The target is a DUF2267 domain-containing protein from a Candidatus Dojkabacteria bacterium, possibly just one domain of it, and the binder is a nanobody. Every structure and binding change described here is a computer prediction, not a measurement.

Target: MTDNSLKQQSPQDNRAAQLREDLQQKIVDIITHKLESGEMTEERAKSIAKMTLAKLPEGISYNELMKVVPTIDHEFEELHNAVLPIVVDYQQKIESQIQSKVSELMKQRKYADALILAKQAIEFESKLRPDKSKPSHNE

Starting nanobody: EVQLVESGGGLVQPGGSLRLSCVGSGRTFRIASMGWYRQAPGQEPEFLARITMFGDIKYADSVKGRFTISRDLAKSTVYLQMDYLKPEDTAVYYCNAEGLFGKGSAWGQGTQVTVSS

The two are predicted to dock like this:
């Protein structure tokens, strides 16, 4: 990873830290709204809070964060709208970076390298976005 | 946003009891961690008690067994029951709210407790 937009520079400028903070705020907003409306029990809210504390520790790296974020709404569908934009944005950024790297390798006539990268991207995308209408992909 | 107002302080004799109240406002009170601190003149602030949104309670050793924290979510209020008060308990007592995941922090203006004969 050599793109400055994905590189951690300092704790205060850390993209992962900001994303974690934003996600936590969205989760608080969801819990608060649903508790006030009666759509959520206090036991459910406690479960979501405990899961969030366990999965989003302070100082989490960007790579670890992106592994965890897609799993947050698996047991807690209430969080889907907080999770989905992050996953989609991440997928789009990775796809864009790969397309740029493949294009550059093609310009350099490094066709075998470009093909390997494109294949790896397809495999990565499948793992990051399992079919939403089906159970988790079997290993 | 949470705003906090303490009340219930005053003058009490040694061995007496006093109940402090902290009324909170704002939508996040139900998921806030609520705590009590005190500060005597010229001293560092001292943690006393905290109750989390999960209902977990922690006391400082200095007040364990004499102070009891509780809350009434319907009234948006947290209480500190103080029993067997000693002159060394004389201080300004502050209520604190800390939002879930550290999202926001609020302090009351404090209420004076004076334990003197």
């Amino acid at each position: 990873m050599t793109d400055n937009s994905l590189k951690q520079q300092s704790p205060q400028d850390n993209r992962a830290a900001q994303l974690r903070e934003d996600l936590q705020q969205k989760i608080v907003d969801i819990i608060t709204h649903k508790l006030e409306s009666g759509e959520m029990t206090e036991e459910r809210a406690k479960s979501i809070a405990k899961m969030t504390l366990a999965k989003l520790p302070e100082g989490i790296s960007y790579n670890e964060l992106m592994k965890v974020v897609p799993t947050i709404d698996h047991e807690f569908e209430e969080l889907h709208n907080a999770v989905l934009p992050i996953v989609v944005d991440y997928q789009q950024k990775i796809e864009s970076q790969i397309q740029s790297k493949v294009s550059e390798l093609m310009k350099q006539r490094k066709y075998a390298d470009a093909l390997i990268l494109a294949k790896q991207a397809i495999e990565f995308e499948s793992k990051l976005r399992p079919d939403k209408s089906k159970p988790s992909h079997n290993e | 946003e949470v705003q906090l107002v303490e009340s219930g302080g005053g003058l009490v004799q040694p061995g007496g009891s006093l109940r402090l109240s902290c009324v909170g406002s704002g939508r996040t009170f139900r998921i806030a961690s609520m705590g009590w601190y005190r500060q005597a003149p010229g001293q560092e602030p001292e943690f006393l008690a905290r109750i989390t949104m999960f209902g977990d309670i922690k006391y400082a050793d200095s007040v364990k067994g004499r102070f009891t924290i509780s809350r009434d979510l319907a009234k948006s209020t947290v209480y500190l029951q103080m029993d067997y008060l000693k002159p060394e308990d004389t201080a300004v007592y502050y209520c604190n709210a800390e939002g879930l995941f550290g999202k926001g922090s609020a302090w009351g203006q404090g209420t004076q407790v004076t334990v003197s004969s």

Residues are numbered sequentially along each chain, not by an antibody scheme. The starting design sits against a helical part of the target. From CDR3, Phe101 nestles among target Gln24, Ile27, Val28, Ala49, Thr52 and Leu53, with Leu100 alongside, while Lys103 hydrogen-bonds to the backbone of target Glu21. From CDR2, Met53 meets target Ala49, and Phe54 lies against Lys46, Lys50 and Leu53. From CDR1, Arg27 and Thr28 touch target Glu36 and Thr32 respectively, and Arg30 forms a salt bridge with Glu42.

What happens when the binder has isoleucine in place of Thr28 and aspartate in place of Ser105?

Result: The modelled interaction gets stronger, and this variant becomes the running best. Where Thr28 rested on target Thr32, Ile28 only brushes Ile31, Thr32, Leu35 and Glu36. Position 105 has no consistent contact before or after. Nearby, binder Arg27 gains a backbone hydrogen bond to target Glu36, and binder Ile31 now meets Leu35 and Glu42, although Phe54 leaves Leu53. A better-seated CDR1 may explain the gain, but neither substitution can be credited alone.

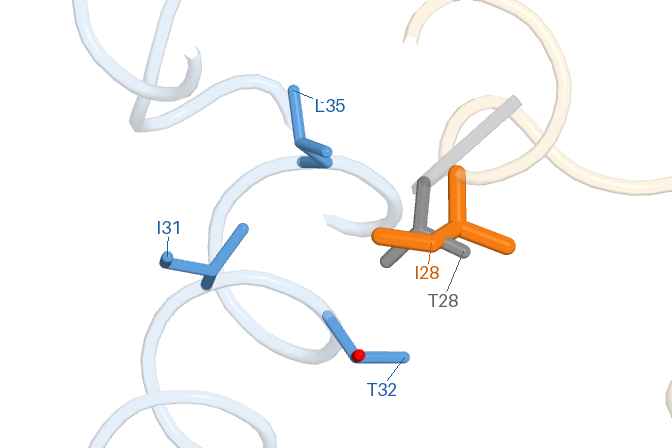
Isoleucine in place of Thr28 near target Ile31, Thr32 and Leu35, with the old binder overlaid on the new pose, the old side chain gray, the new one orange and target residues blue. Dashes in these pictures mark polar contacts in a single prediction; the text counts only contacts that most of the models share.

What about tryptophan in place of Phe54 and histidine in place of Phe101?

Result: Predicted affinity decreases sharply, and the binder cannot be placed reliably. Phe54 had lain against target Lys50, and Phe101 in a largely hydrophobic patch. Histidine is smaller and more polar, so it may suit that patch poorly, though tryptophan's bulk could also contribute.

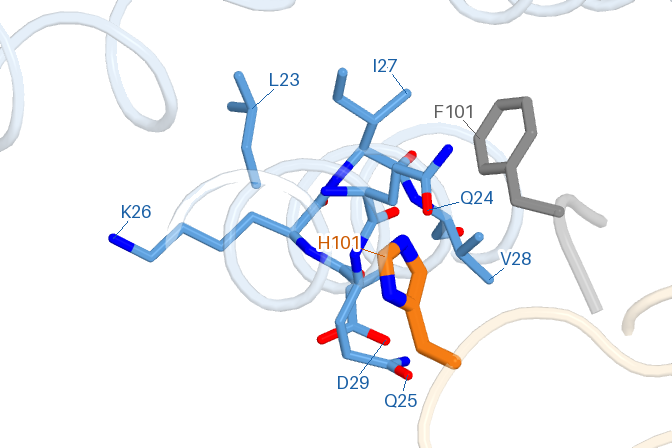
Histidine in place of Phe101, overlaid on the earlier pose near target Gln24, Ile27 and Val28.

How does the binder fare with proline in place of Ala32 and serine in place of Asp105?

Result: It comes out far behind in the prediction, with no dependable binding orientation. Neither position had a regular contact with the target. Since the starting design docked with Ser105, suspicion falls on proline, which restricts the backbone and could distort the neighboring CDR1 residues.

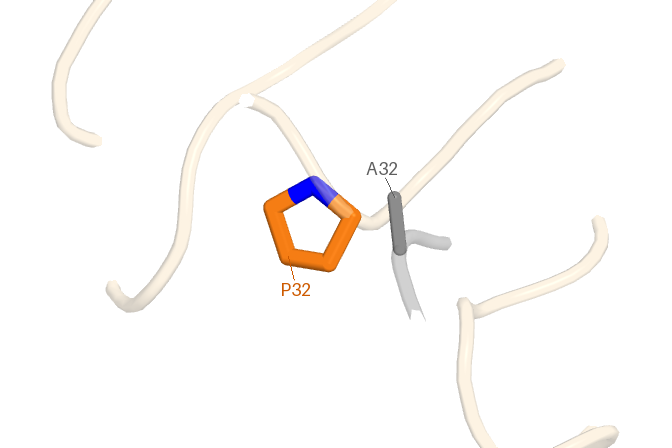
Proline in place of Ala32, with no target residue close enough to be drawn.

What follows from tyrosine in place of binder Ile31 and leucine in place of Phe54?

Result: The calculation strongly disfavors the pair and settles on no trustworthy pose. Binder Ile31 had fitted against target Leu35, Glu42 and Lys46, where a large ring might be crowded. Leucine also removes the flat aromatic face beside Lys50, and the two effects cannot be separated.

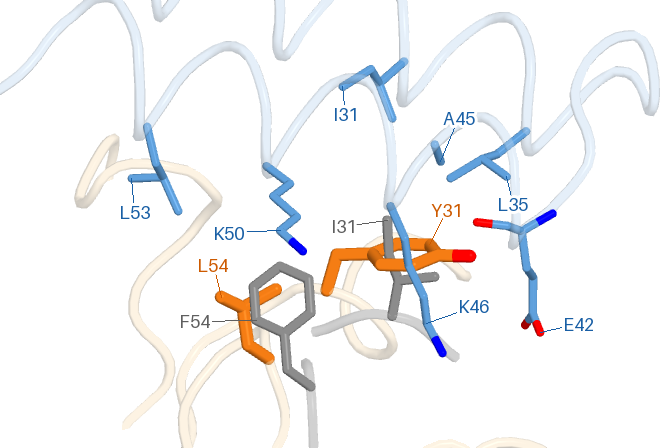
Tyrosine in place of Ile31 and leucine in place of Phe54, with target Leu35, Glu42, Lys46 and Lys50.

What do valine in place of Leu100 and glutamate in place of Phe101 do?

Result: They are predicted to be highly deleterious, leaving the docking uncertain. Valine shortens a side chain that touched target Ile31. Glutamate would bring a charge among target Ile27, Val28 and Leu53, and burying a charge in such nonpolar surroundings is usually costly.

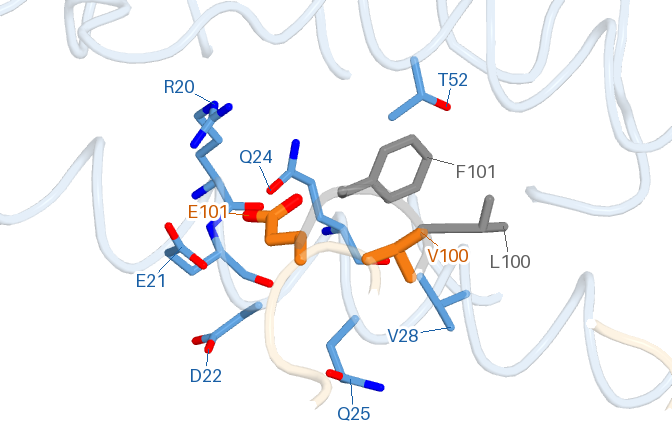
Valine in place of Leu100 and glutamate in place of Phe101, overlaid on the earlier pose near target Glu21, Gln24, Val28 and Thr52.

How does CDR2 respond to asparagine in place of Thr52 and tyrosine in place of Phe54?

Result: The variant comes out ahead in the prediction, and both substitutions join the running best. Binder position 52 makes no lasting contact either way. Tyr54 only grazes target Lys50, which Phe54 touched more fully, and Met53 loses its contact with Ala49. These contacts do not explain the improvement.

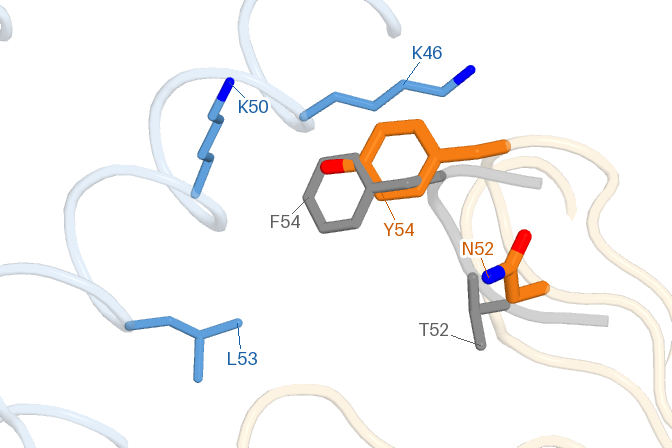
Asparagine in place of Thr52 and tyrosine in place of Phe54, with target Lys46, Lys50 and Leu53.

What is the effect of histidine in place of binder Ile31 and tyrosine in place of Phe101?

Result: The modelled interaction gets much weaker, and no convincing complex emerges. Both substitutions add polarity where hydrophobic side chains met the target, near Leu35 and around Val28 respectively. Tyrosine adds only a hydroxyl, but that group may lack room or a hydrogen-bonding partner.

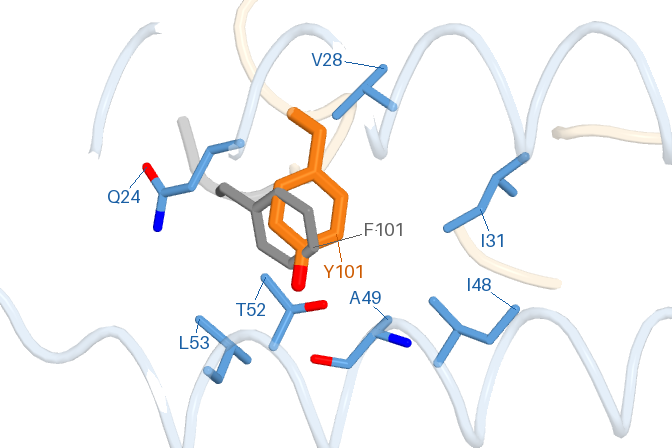
Tyrosine in place of Phe101, overlaid on the earlier pose near target Gln24, Val28, Ala49, Thr52 and Leu53.

What if lysine stands in place of both Tyr54 and Phe101?

Result: Predicted affinity drops steeply, and the binder's position is unresolved. Lys54 would put a positive charge beside target Lys50, while Lys101 would trade a hydrophobic ring for a flexible, charged chain. Either could be unfavorable.

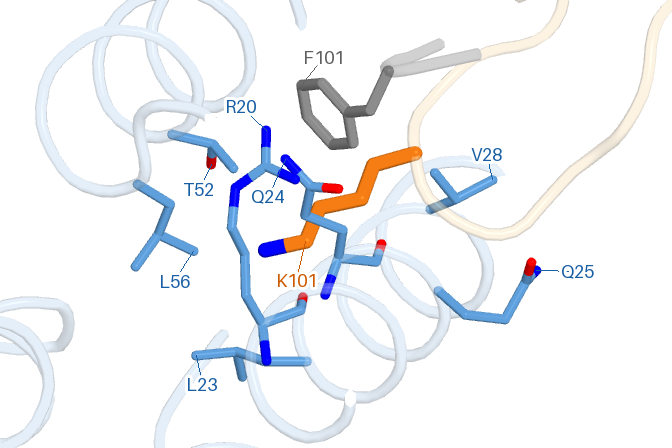
Lysine in place of Phe101, overlaid on the earlier pose near target Gln24, Val28 and Thr52.

How about valine in place of binder Ile31 and alanine in place of Phe101?

Result: This variant is heavily disfavored by the calculation, which finds no reliable way to dock it. Valine trims the side chain facing target Leu35, and alanine removes the whole ring between Val28 and Leu53. Lost hydrophobic contact is a plausible cause.

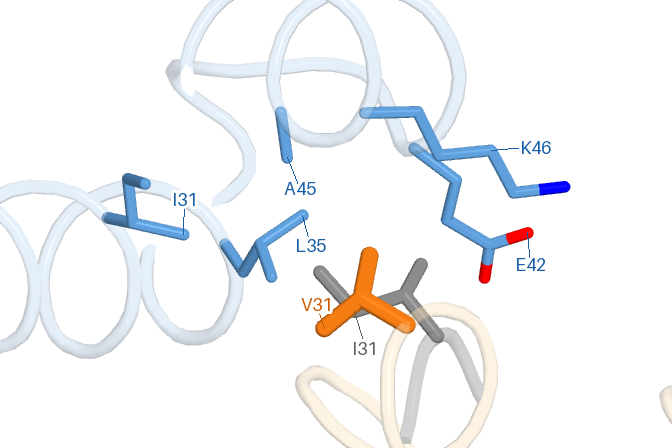
Valine in place of binder Ile31, overlaid on the earlier pose near target Leu35, Glu42 and Lys46.

What changes with leucine in place of both binder Ile31 and Phe101?

Result: The variant falls behind in the prediction. Leu31 keeps isoleucine's partners, and Leu101 keeps most of phenylalanine's but loses target Ile27. Binder Lys103 gives up Glu21 and hydrogen-bonds to Gln24 instead, while Ile28 gains a backbone hydrogen bond to target Glu36. Leucine seems to preserve the hydrophobic character of the patch while filling it less well.

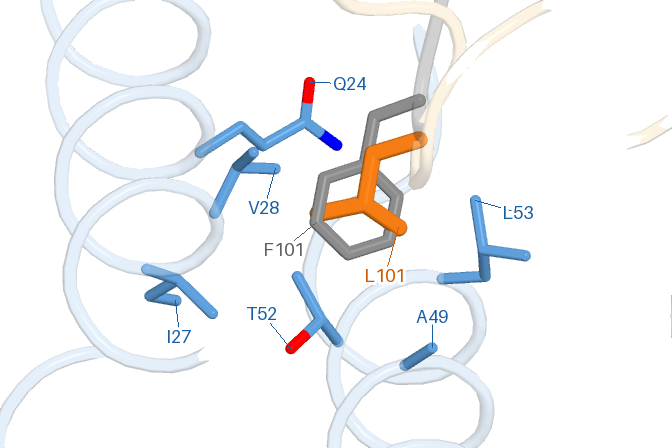
Leucine in place of Phe101, with target Gln24, Ile27, Val28, Ala49, Thr52 and Leu53.

What comes of arginine in place of Gly26 and glutamate in place of Tyr54?

Result: Predicted affinity increases, making this the running best. Gly26 only skimmed target Glu36, whereas Arg26 forms a salt bridge with it. Glu54 turns tyrosine's faint contact with target Lys50 into close packing and a salt bridge, and binder Met53 picks up Ala49 and Lys50. Matching the target's charges probably helps, though each substitution's share is unknown.

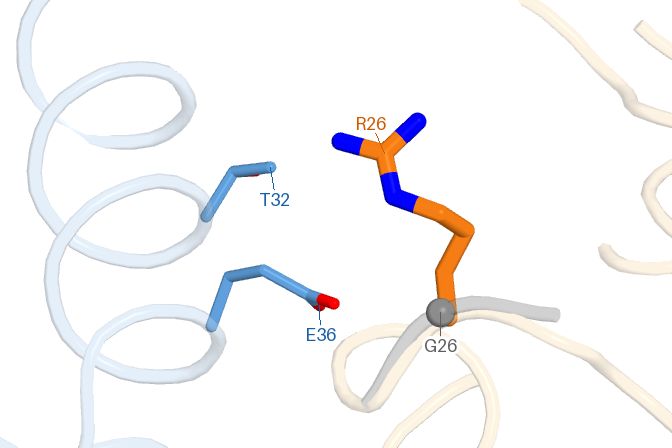
Arginine in place of Gly26, with target Thr32 and Glu36.

What happens with glutamine in place of Arg26 and serine in place of Arg27?

Result: The modelled interaction weakens greatly. Gln26 makes only glancing contact with target Thr32 and Glu36, and the salt bridge is gone. Ser27 still touches Leu35 and hydrogen-bonds to the backbone of Glu36, while binder Leu100 shifts from target Ile31 to Ala49. Removing positive charge from this acidic edge is a likely cause.

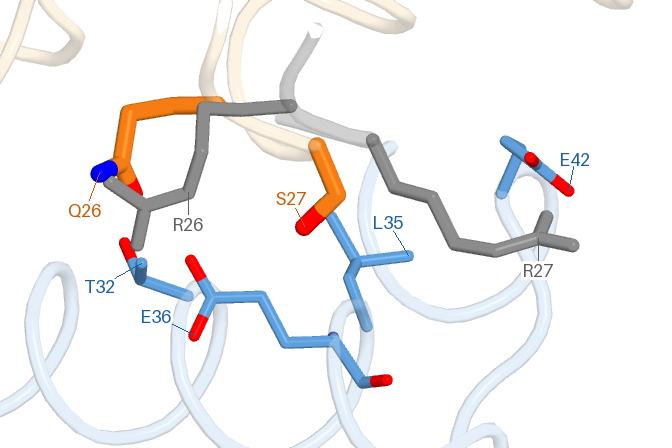
Glutamine in place of Arg26 and serine in place of Arg27, with target Thr32, Leu35, Glu36 and Glu42.

How do leucine in place of Ile28 and tryptophan in place of Phe101 compare?

Result: They come out far behind in the prediction. Leu28, like isoleucine, touches the target only lightly, and Trp101 retains all of phenylalanine's partners. Binder Leu100 gains target Val28 and Ala49, but binder Ile31 loses Leu35, and Lys103 loses its hydrogen bond to Glu21. The larger ring may nudge the loops out of position, although the contacts only partly explain so large a drop.

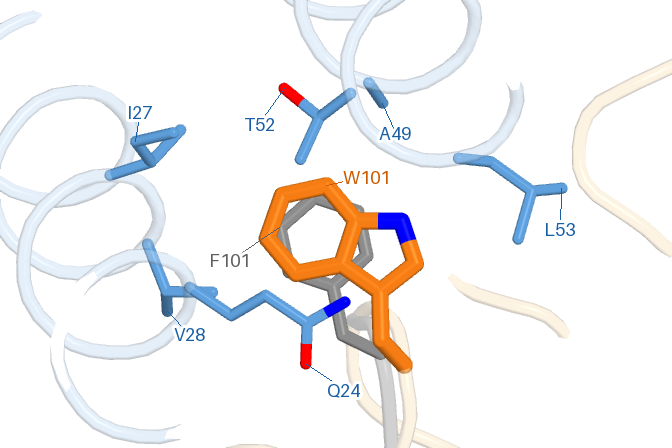
Tryptophan in place of Phe101, with target Gln24, Ile27, Val28, Ala49, Thr52 and Leu53.

What about isoleucine in place of Leu100 and threonine in place of Phe101?

Result: The pair is predicted to be strongly deleterious. Ile100 keeps target Ile31 and adds Ala49, but Thr101 reaches only Gln24 and Val28. Binder Lys103 also loses its hydrogen bond to Glu21 and its contacts with Gln24 and Val28. Threonine appears too short to span the patch.

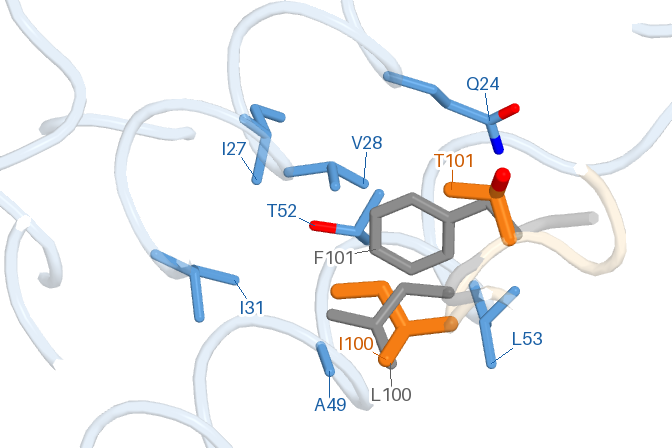
Isoleucine in place of Leu100 and threonine in place of Phe101, with target Gln24, Val28, Ile31, Ala49 and Leu53.

What do histidine in place of Arg26 and valine in place of Arg27 bring?

Result: Predicted affinity decreases markedly. His26 merely brushes target Thr32 and Glu36, with no salt bridge. Val27 touches Leu35 and Glu36 but lacks the backbone hydrogen bond, and binder Ile31 loses target Leu35. Histidine is shorter than arginine and mostly uncharged at neutral pH, so this again suggests a preference for long, positive side chains here.

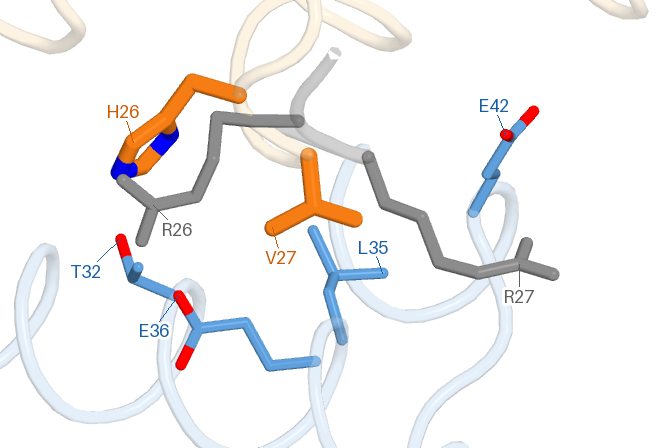
Histidine in place of Arg26 and valine in place of Arg27, with target Thr32, Leu35, Glu36 and Glu42.

The best design overall carries Arg26, Ile28, Asn52, Glu54 and Asp105. It comes out far ahead of the starting nanobody in the prediction, with moderate confidence in the modelled interface.

Final nanobody: EVQLVESGGGLVQPGGSLRLSCVGSRRIFRIASMGWYRQAPGQEPEFLARINMEGDIKYADSVKGRFTISRDLAKSTVYLQMDYLKPEDTAVYYCNAEGLFGKGDAWGQGTQVTVSS

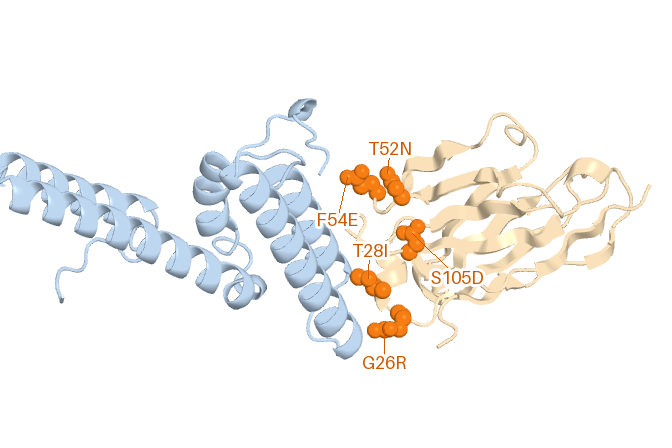
The final complex, with the target pale blue, the binder pale orange and side chains that differ from the start shown as orange spheres.

Against this target, the predictions favor a hydrophobic center bordered by complementary charges. Binder Phe101 fills the patch around target Ile27, Val28, Ala49 and Leu53, supported by Leu100 against target Ile31, binder Ile31 against Leu35, and Met53 against Ala49. Around them, the favored pattern is positive Arg26, Arg30 and Lys103 facing target Glu36, Glu42 and Glu21 respectively, and negative Glu54 facing Lys50. Arg27 adds contact with Leu35 and a backbone hydrogen bond to Glu36.

The calculations argue against making position 101 smaller, larger, polar or charged, replacing binder Ile31, removing the arginines at 26 and 27, or putting proline at 32. Because every substitution comes with a partner, these are predicted trends, and none isolates the effect of a single residue.